# Antibody Fv substitutions against a Streptomyces acyl carrier protein

The target is an acyl carrier protein from Streptomyces.

Target sequence: MSAQDLDPRTLDAMVKEILALRLRVAPDQLSDAFTLEDLGMDSLLLAESLTALETRFDVVIDPVRFAERLTPSLSLGALISELAAQIGAAR

Starting Fv, with heavy (HC) and light (LC) chains each numbered sequentially: VH: EVQLVQSGAEVKKPGASVKVSCKASGYTFTAYAMHWVRQAPGQGLEWIGGIIPWLGATVYRRKFQGRVTMTADTSTSTVYMELSSLRSEDTAVYYCAREWSGTEFDVWGQGTLVTVSS VL: DVQVTQSPSSLSASVGDRVTITCRSSQSLKHPLRKAGVSWYLHKPGKAPQLLIYEASSRASGVPDRFSGSGSGTDFTLTISSLQPEDFATYYCMQLRFFSATFGQGTKVEIK

Computed backbone of the complex, before any changes:
Amino acid sequence: MSAQDLDPRTLDAMVKEILALRLRVAPDQLSDAFTLEDLGMDSLLLAESLTALETRFDVVIDPVRFAERLTPSLSLGALISELAAQIGAAR
Amino acid sequence: EVQLVQSGAEVKKPGASVKVSCKASGYTFTAYAMHWVRQAPGQGLEWIGGIIPWLGATVYRRKFQGRVTMTADTSTSTVYMELSSLRSEDTAVYYCAREWSGTEFDVWGQGTLVTVSS
Amino acid sequence: DVQVTQSPSSLSASVGDRVTITCRSSQSLKHPLRKAGVSWYLHKPGKAPQLLIYEASSRASGVPDRFSGSGSGTDFTLTISSLQPEDFATYYCMQLRFFSATFGQGTKVEIK
Repeated sequence: MSAQDLDPRTLDAMVKEILALRLRVAPDQLSDAFTLEDLGMDSLLLAESLTALETRFDVVIDPVRFAERLTPSLSLGALISELAAQIGAAR
Repeated sequence: EVQLVQSGAEVKKPGASVKVSCKASGYTFTAYAMHWVRQAPGQGLEWIGGIIPWLGATVYRRKFQGRVTMTADTSTSTVYMELSSLRSEDTAVYYCAREWSGTEFDVWGQGTLVTVSS
Repeated sequence: DVQVTQSPSSLSASVGDRVTITCRSSQSLKHPLRKAGVSWYLHKPGKAPQLLIYEASSRASGVPDRFSGSGSGTDFTLTISSLQPEDFATYYCMQLRFFSATFGQGTKVEIK
């Protein structure tokens, strides 16, 4: 099943599952209101997560498109939405 | 083996710029942030800033904002730090350091002495 | 802006002594999901700094057992259980939060 065939809610949930795996937590432990700072997000964790998403969906993700927004205060929900939007657009 | 090898010592006059390089080997260069830290004579360690090579994003200490530029060349696995409008208080040993798991700098370069004198 | 403050600024000790250095952060360094805390470094003149402890209490590879770290939130401690001749150096704690770092002012451990 390609990313092009998924509804937006299913894609957001799949992105969240992949991020949860890299954080080593169950998806229901992740609040969309957590900030990147709250999560202890670092460059290795982010890079590994992006690679996993690219592999899973056979797409290229360009984090530079939201680089100015990659701040300690960026919410997990906003990150998921941006990643899902890029994955969906790469049809 | 992970290594960070820095460029050689520099002597500069006040008002000049210096560009120090840090070449990485033995790991996936793009996956880890690289930081610059200095120590002036008789002083403690002072963080200058960092760069995320795969993103090109930088974070600078406020004190250095406007005078420092960090860049990365992924084709040569090299990070650069350029400090402009040099003053005598910029005389220091400059280190690059790799951020590992989000809390620590695990590998350090050998240091580059920059001397600013008239 | 997170600040970290070390105590003491310097101390004199003899080989075999137990040494304790503290580090206080102006903000909590806890994360909801990850182990966190300051890292500790040993620094001698003419040498690069050496990582001793990360995530408050995890010993870096090759670091002797006499070095230990503890604490969480805002208060952290480095302990050297039996000081050796090679341990006379300056020690730094560091906080790192979303690619922005702050070092403590350093603690110089001198031979008595």

All structures and binding effects described here come from computation rather than measurement.

## LC R97L

In the starting design, LC R97 of CDR-L3 lies against target E37 and forms a salt bridge with it. Replacing it with leucine is predicted to destabilize the complex severely. The mutant cannot be placed on the target with confidence, plausibly because leucine has no charge to offer the carboxylate. The starting design remains the current lead.

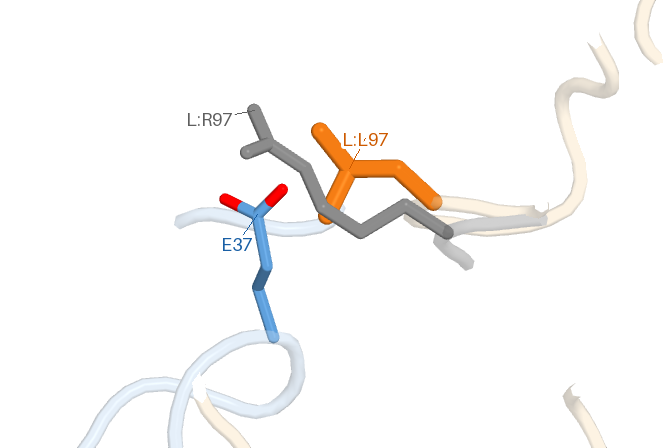
LC R97L overlaid on the earlier design's pose beside target E37, with the old side chain in gray, the new one in orange and the target in blue. The close-ups each come from a single predicted structure, whose polar contacts are dashed; some don't hold up in repeat predictions, and the text doesn't count them.

## HC L55T

HC L55, in CDR-H2, rests on target P63 and A67. Threonine here is strongly disfavored by the calculation, and no reliable binding mode emerges. Proline and alanine present a nonpolar surface, which a shorter side chain carrying a hydroxyl probably covers poorly.

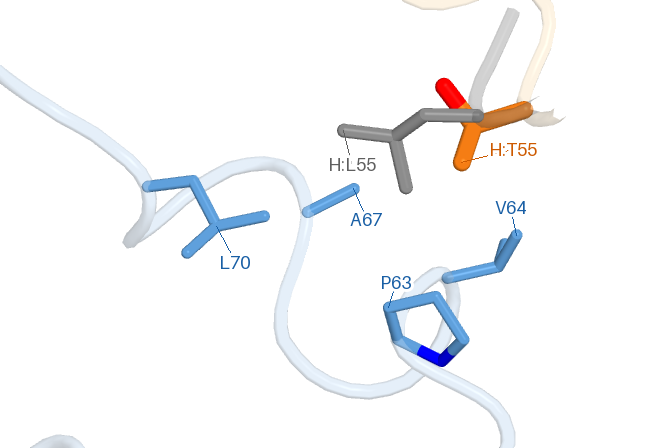
HC L55T overlaid on the earlier design's pose, with target P63, V64, A67 and L70.

## LC F99N

This mutant puts asparagine in place of LC F99, whose ring extends from CDR-L3 to lie across target D42 and S43. The predicted effect is large and negative. The docking becomes uncertain, so new contacts cannot be assigned. Although both target residues are polar, the site seems to need broad, close packing that a small amide cannot supply.

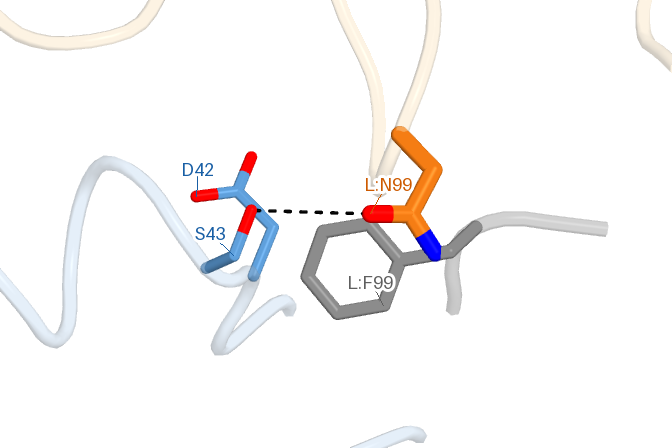
LC F99N with target D42 and S43.

## LC R97T

Back at LC R97, the salt-bridge partner of target E37 now becomes threonine. This is expected to reduce affinity sharply, and again there is no trustworthy pose. Neither a hydrophobic nor a small polar residue stands in for arginine, which suggests that its charge and reach are what matter.

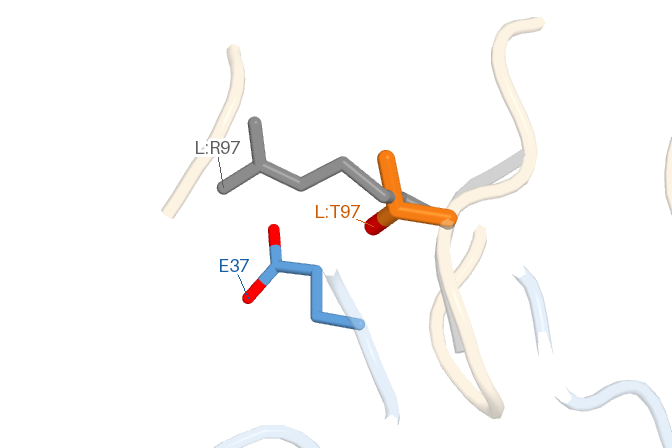
LC R97T with target E37.

## HC E99D

HC E99, in CDR-H3, only grazes target D42 and S43, and aspartate keeps its charge while removing one methylene. The calculation heavily disfavors the substitution and yields no dependable placement. Such light contacts do not explain the loss. The glutamate may help organize the antibody's own loops in a way that requires its full length.

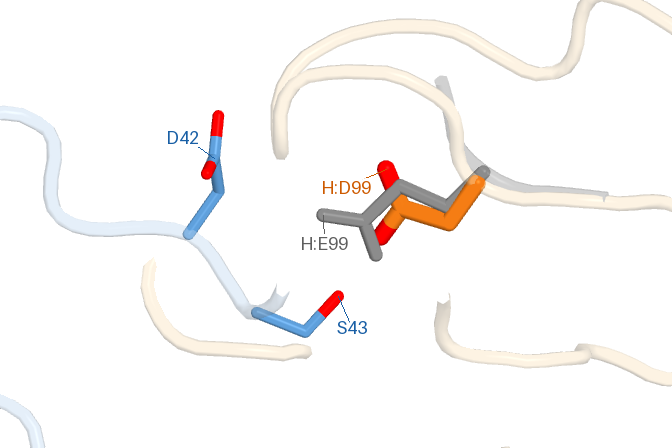
HC E99D overlaid on the earlier design's pose, with target D42 and S43.

## LC H31R

In CDR-L1, LC H31 hydrogen-bonds to the backbone of target E37 and sits against target G40. Changing it to arginine is predicted to stabilize the complex greatly, and this mutant becomes the current lead.

The arginine keeps the G40 contact but gives up the hydrogen bond. Elsewhere, LC R34 stops packing against target G40, while HC W54 gains hydrogen bonds to the backbone and side chain of target S43. The local contacts alone hardly account for the gain. A likely contribution is electrostatic, since a positive charge now sits near the acidic stretch of target E37, D38 and D42.

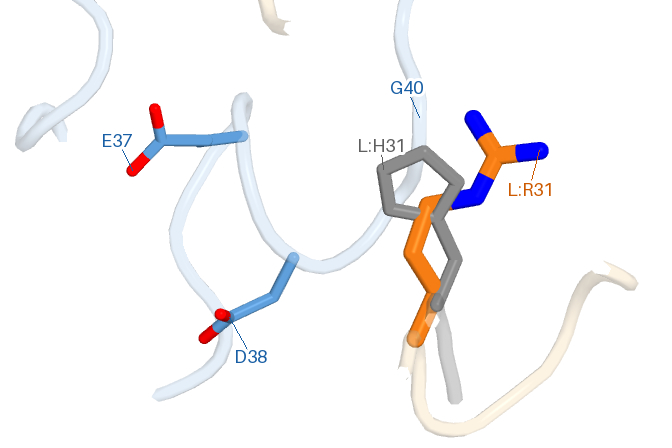
LC H31R with target E37, D38 and G40.

## HC W100Y

HC W100, in CDR-H3, makes no persistent contact with the target. With tyrosine in its place the predicted effect is positive, so the substitution joins LC H31R in the current lead. The new ring just brushes target L44, too little to be a full explanation. A smaller aromatic may simply let the loop settle more comfortably against the target.

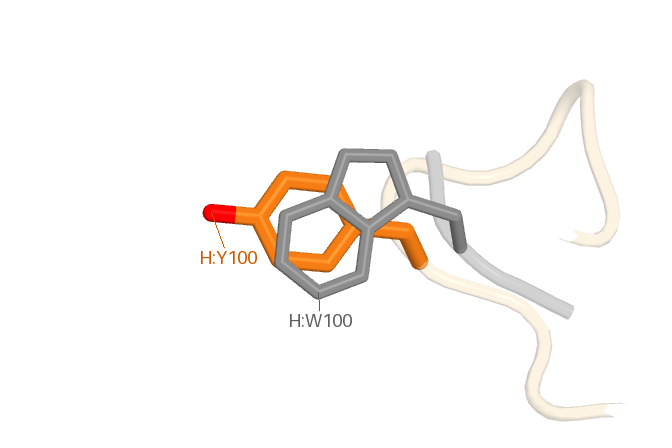
HC W100Y, with no target residue near enough to be drawn.

## HC A33N

In the current lead, HC A33 of CDR-H1 is in light contact with target S43. Asparagine at this position is expected to reduce affinity drastically, and alanine stays. The modelled complex has no well-defined arrangement. Because the nearby backbone of HC A31 hydrogen-bonds to the target, there may be little room here for more than a methyl group.

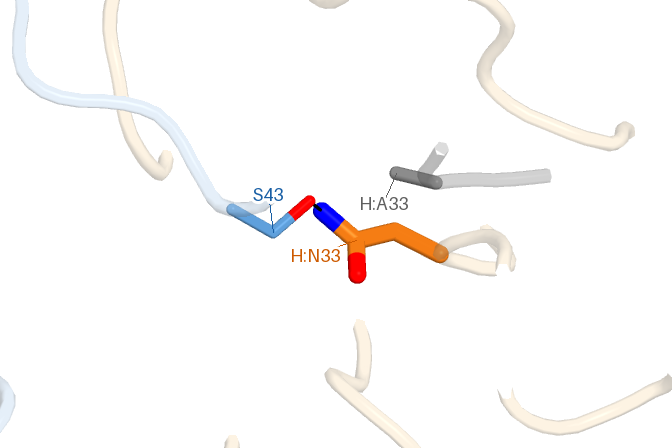
HC A33N with target S43.

## HC G102D

Aspartate next replaces HC G102, a CDR-H3 residue at the edge of contact with target D42. The mutant is disfavored relative to the current lead. The new residue packs against target G40 and D42 and hydrogen-bonds to D42 through its backbone, but it also brings two carboxylates together, and the salt bridge from LC R34 to target D42 disappears. Repulsion and the lost ion pair probably outweigh the added contacts.

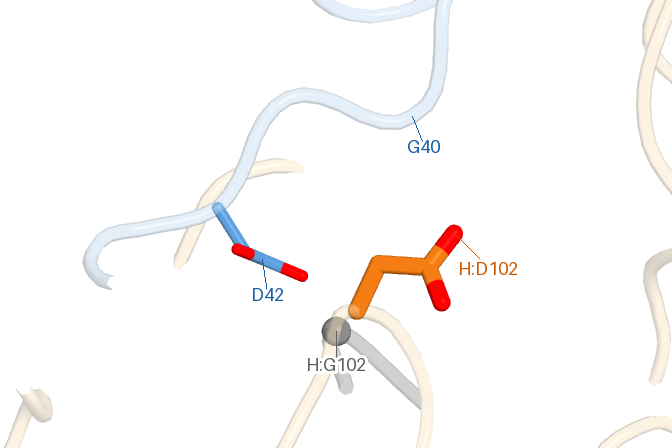
HC G102D with target G40 and D42.

## HC Y32S

The ring of HC Y32, in CDR-H1, leans on target L44. Cutting it back to serine is predicted to destabilize the complex, so tyrosine is retained. Serine makes only a glancing contact with target S43 and no longer reaches L44, presumably leaving that hydrophobic side chain less well buried.

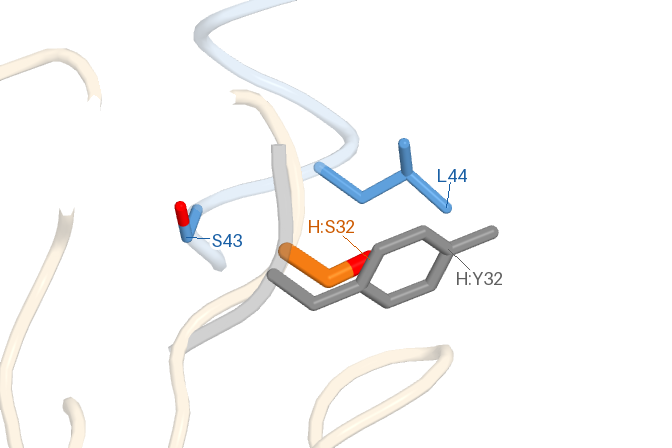
HC Y32S with target S43 and L44.

## HC S101E

HC S101, in CDR-H3, skims target D42 and is here exchanged for glutamate. The predicted effect is strongly negative. Glutamate also makes only marginal contact with D42, while LC R34 loses its salt bridge to that residue. The parallel with HC G102D suggests that an added acid in this part of the loop upsets the charge pairing, whether by repelling the aspartate or by competing for the arginine.

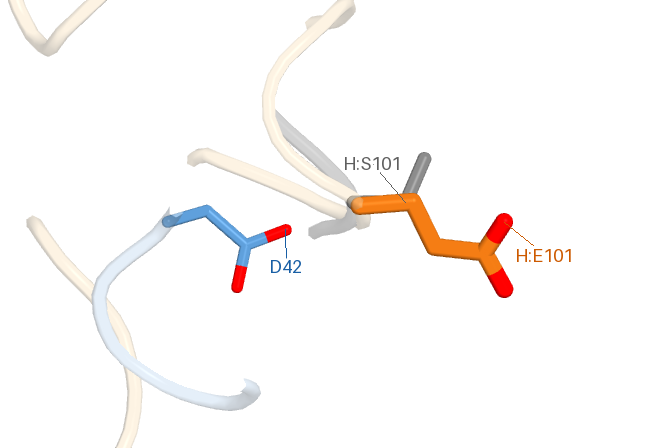
HC S101E with target D42.

## LC F98W

LC F98, in CDR-L3, nestles among target L36, M41, L70, T71 and P72. Enlarging it to tryptophan leaves predicted affinity essentially unchanged, and the current lead keeps phenylalanine.

The indole covers much the same patch, trading target M41 for E37. LC R31 also gains a hydrogen bond to the backbone of target G40, and LC R97 a salt bridge to target D38, with no net benefit. The site appears to accept either aromatic ring.

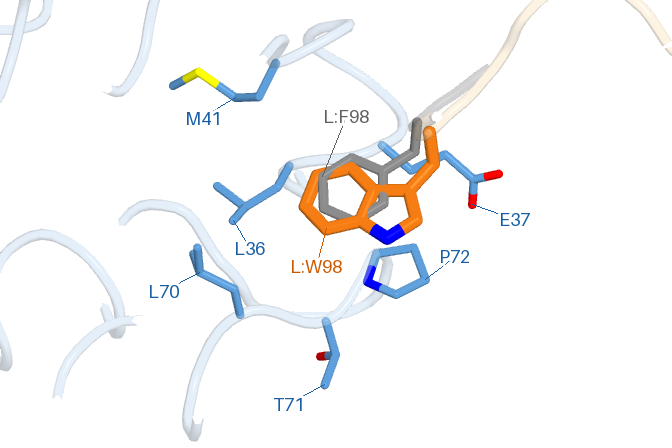
LC F98W with target L36, E37, M41, L70, T71 and P72.

## LC F99Y

Tyrosine adds a single hydroxyl to LC F99, the ring that lies over target D42 and S43. This is predicted to destabilize the complex substantially, and the substitution is dropped. The ring keeps both contacts and even adds a hydrogen bond to the backbone of S43, so the contacts do not explain the result. Perhaps the hydroxyl is costly to desolvate or crowds a tight site. Taken with LC F99N, this points to a preference for a wholly nonpolar ring.

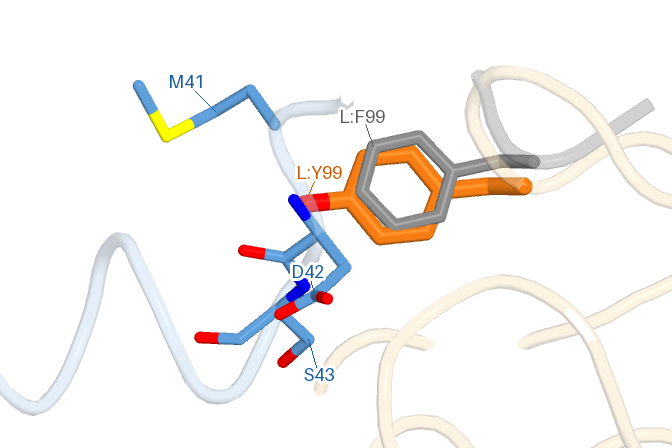
LC F99Y with target M41, D42 and S43.

## HC W54L

HC W54, in CDR-H2, hydrogen-bonds to the backbone and side chain of target S43 and spreads over target L46, A47, L50 and P63. Substituting leucine is expected to enhance affinity, and the mutant takes over as the current lead.

Leucine retains target L46, A47 and P63 but gives up L50 and the hydrogen bonds. Meanwhile HC Y100 now packs against target L44, and LC R34 against target L23. The smaller hydrophobe may let the Fv seat better as a whole, repaying the local losses.

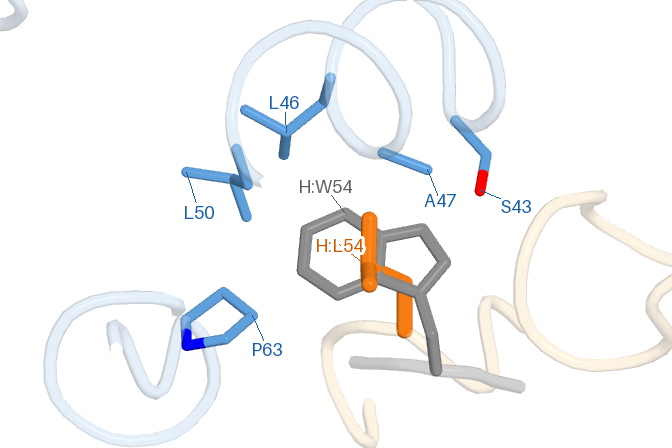
HC W54L with target S43, L46, A47, L50 and P63.

## LC P32G

LC P32, in CDR-L1, sits against target F34 and D38. Glycine is disfavored here by a wide margin, and the mutant finds no convincing orientation on the target. Removing the proline ring takes away a packing surface and probably loosens the loop that presents LC R31 and R34. This mutant cannot separate the two effects.

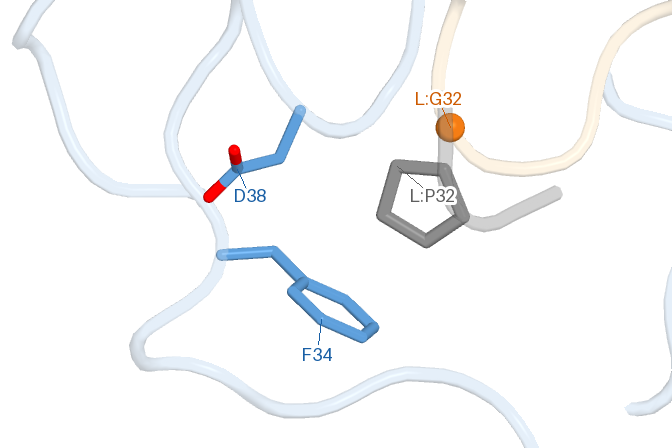
LC P32G with target F34 and D38.

## The design with LC H31R and HC W54L/W100Y

The best design overall carries LC H31R and HC W54L/W100Y. Its interface is modelled with confidence, and the calculation favors it far above the starting Fv.

Final sequence: VH: EVQLVQSGAEVKKPGASVKVSCKASGYTFTAYAMHWVRQAPGQGLEWIGGIIPLLGATVYRRKFQGRVTMTADTSTSTVYMELSSLRSEDTAVYYCAREYSGTEFDVWGQGTLVTVSS VL: DVQVTQSPSSLSASVGDRVTITCRSSQSLKRPLRKAGVSWYLHKPGKAPQLLIYEASSRASGVPDRFSGSGSGTDFTLTISSLQPEDFATYYCMQLRFFSATFGQGTKVEIK

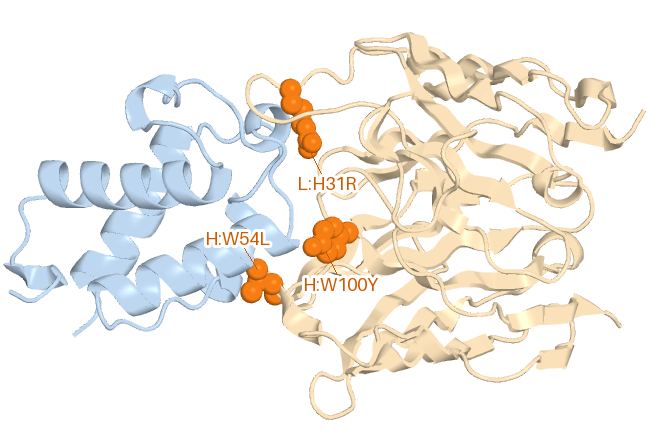
The whole final complex, with the target in pale blue, the Fv in pale orange and the side chains at LC H31R and HC W54L/W100Y as orange spheres.

## What this target wants from a binder

The predictions favor positive charge facing the target's acidic stretch: LC R97 paired with target E37, LC R34 paired with target D42, and a further arginine at LC 31 beside target G40.

Around these charges they favor well-fitted hydrophobic packing. Leucines at HC 54 and 55 cover the patch around target L46, P63 and A67, and tyrosines at HC 32 and 100 meet target L44. LC P32 and L33 lie against target F34. LC 98 takes phenylalanine or tryptophan against target L36 and L70 to P72, whereas LC 99 prefers phenylalanine to both alternatives tried.

The predictions argue against adding acids at HC 101 or 102, removing the charge at LC 97, and introducing polar groups at HC 55 or LC 99. They also favor keeping the ring at HC 32, the small alanine at HC 33, the full-length glutamate at HC 99 and the proline at LC 32. An extra hydrogen bond is an unreliable guide on this surface, where charge and fit appear to count for more.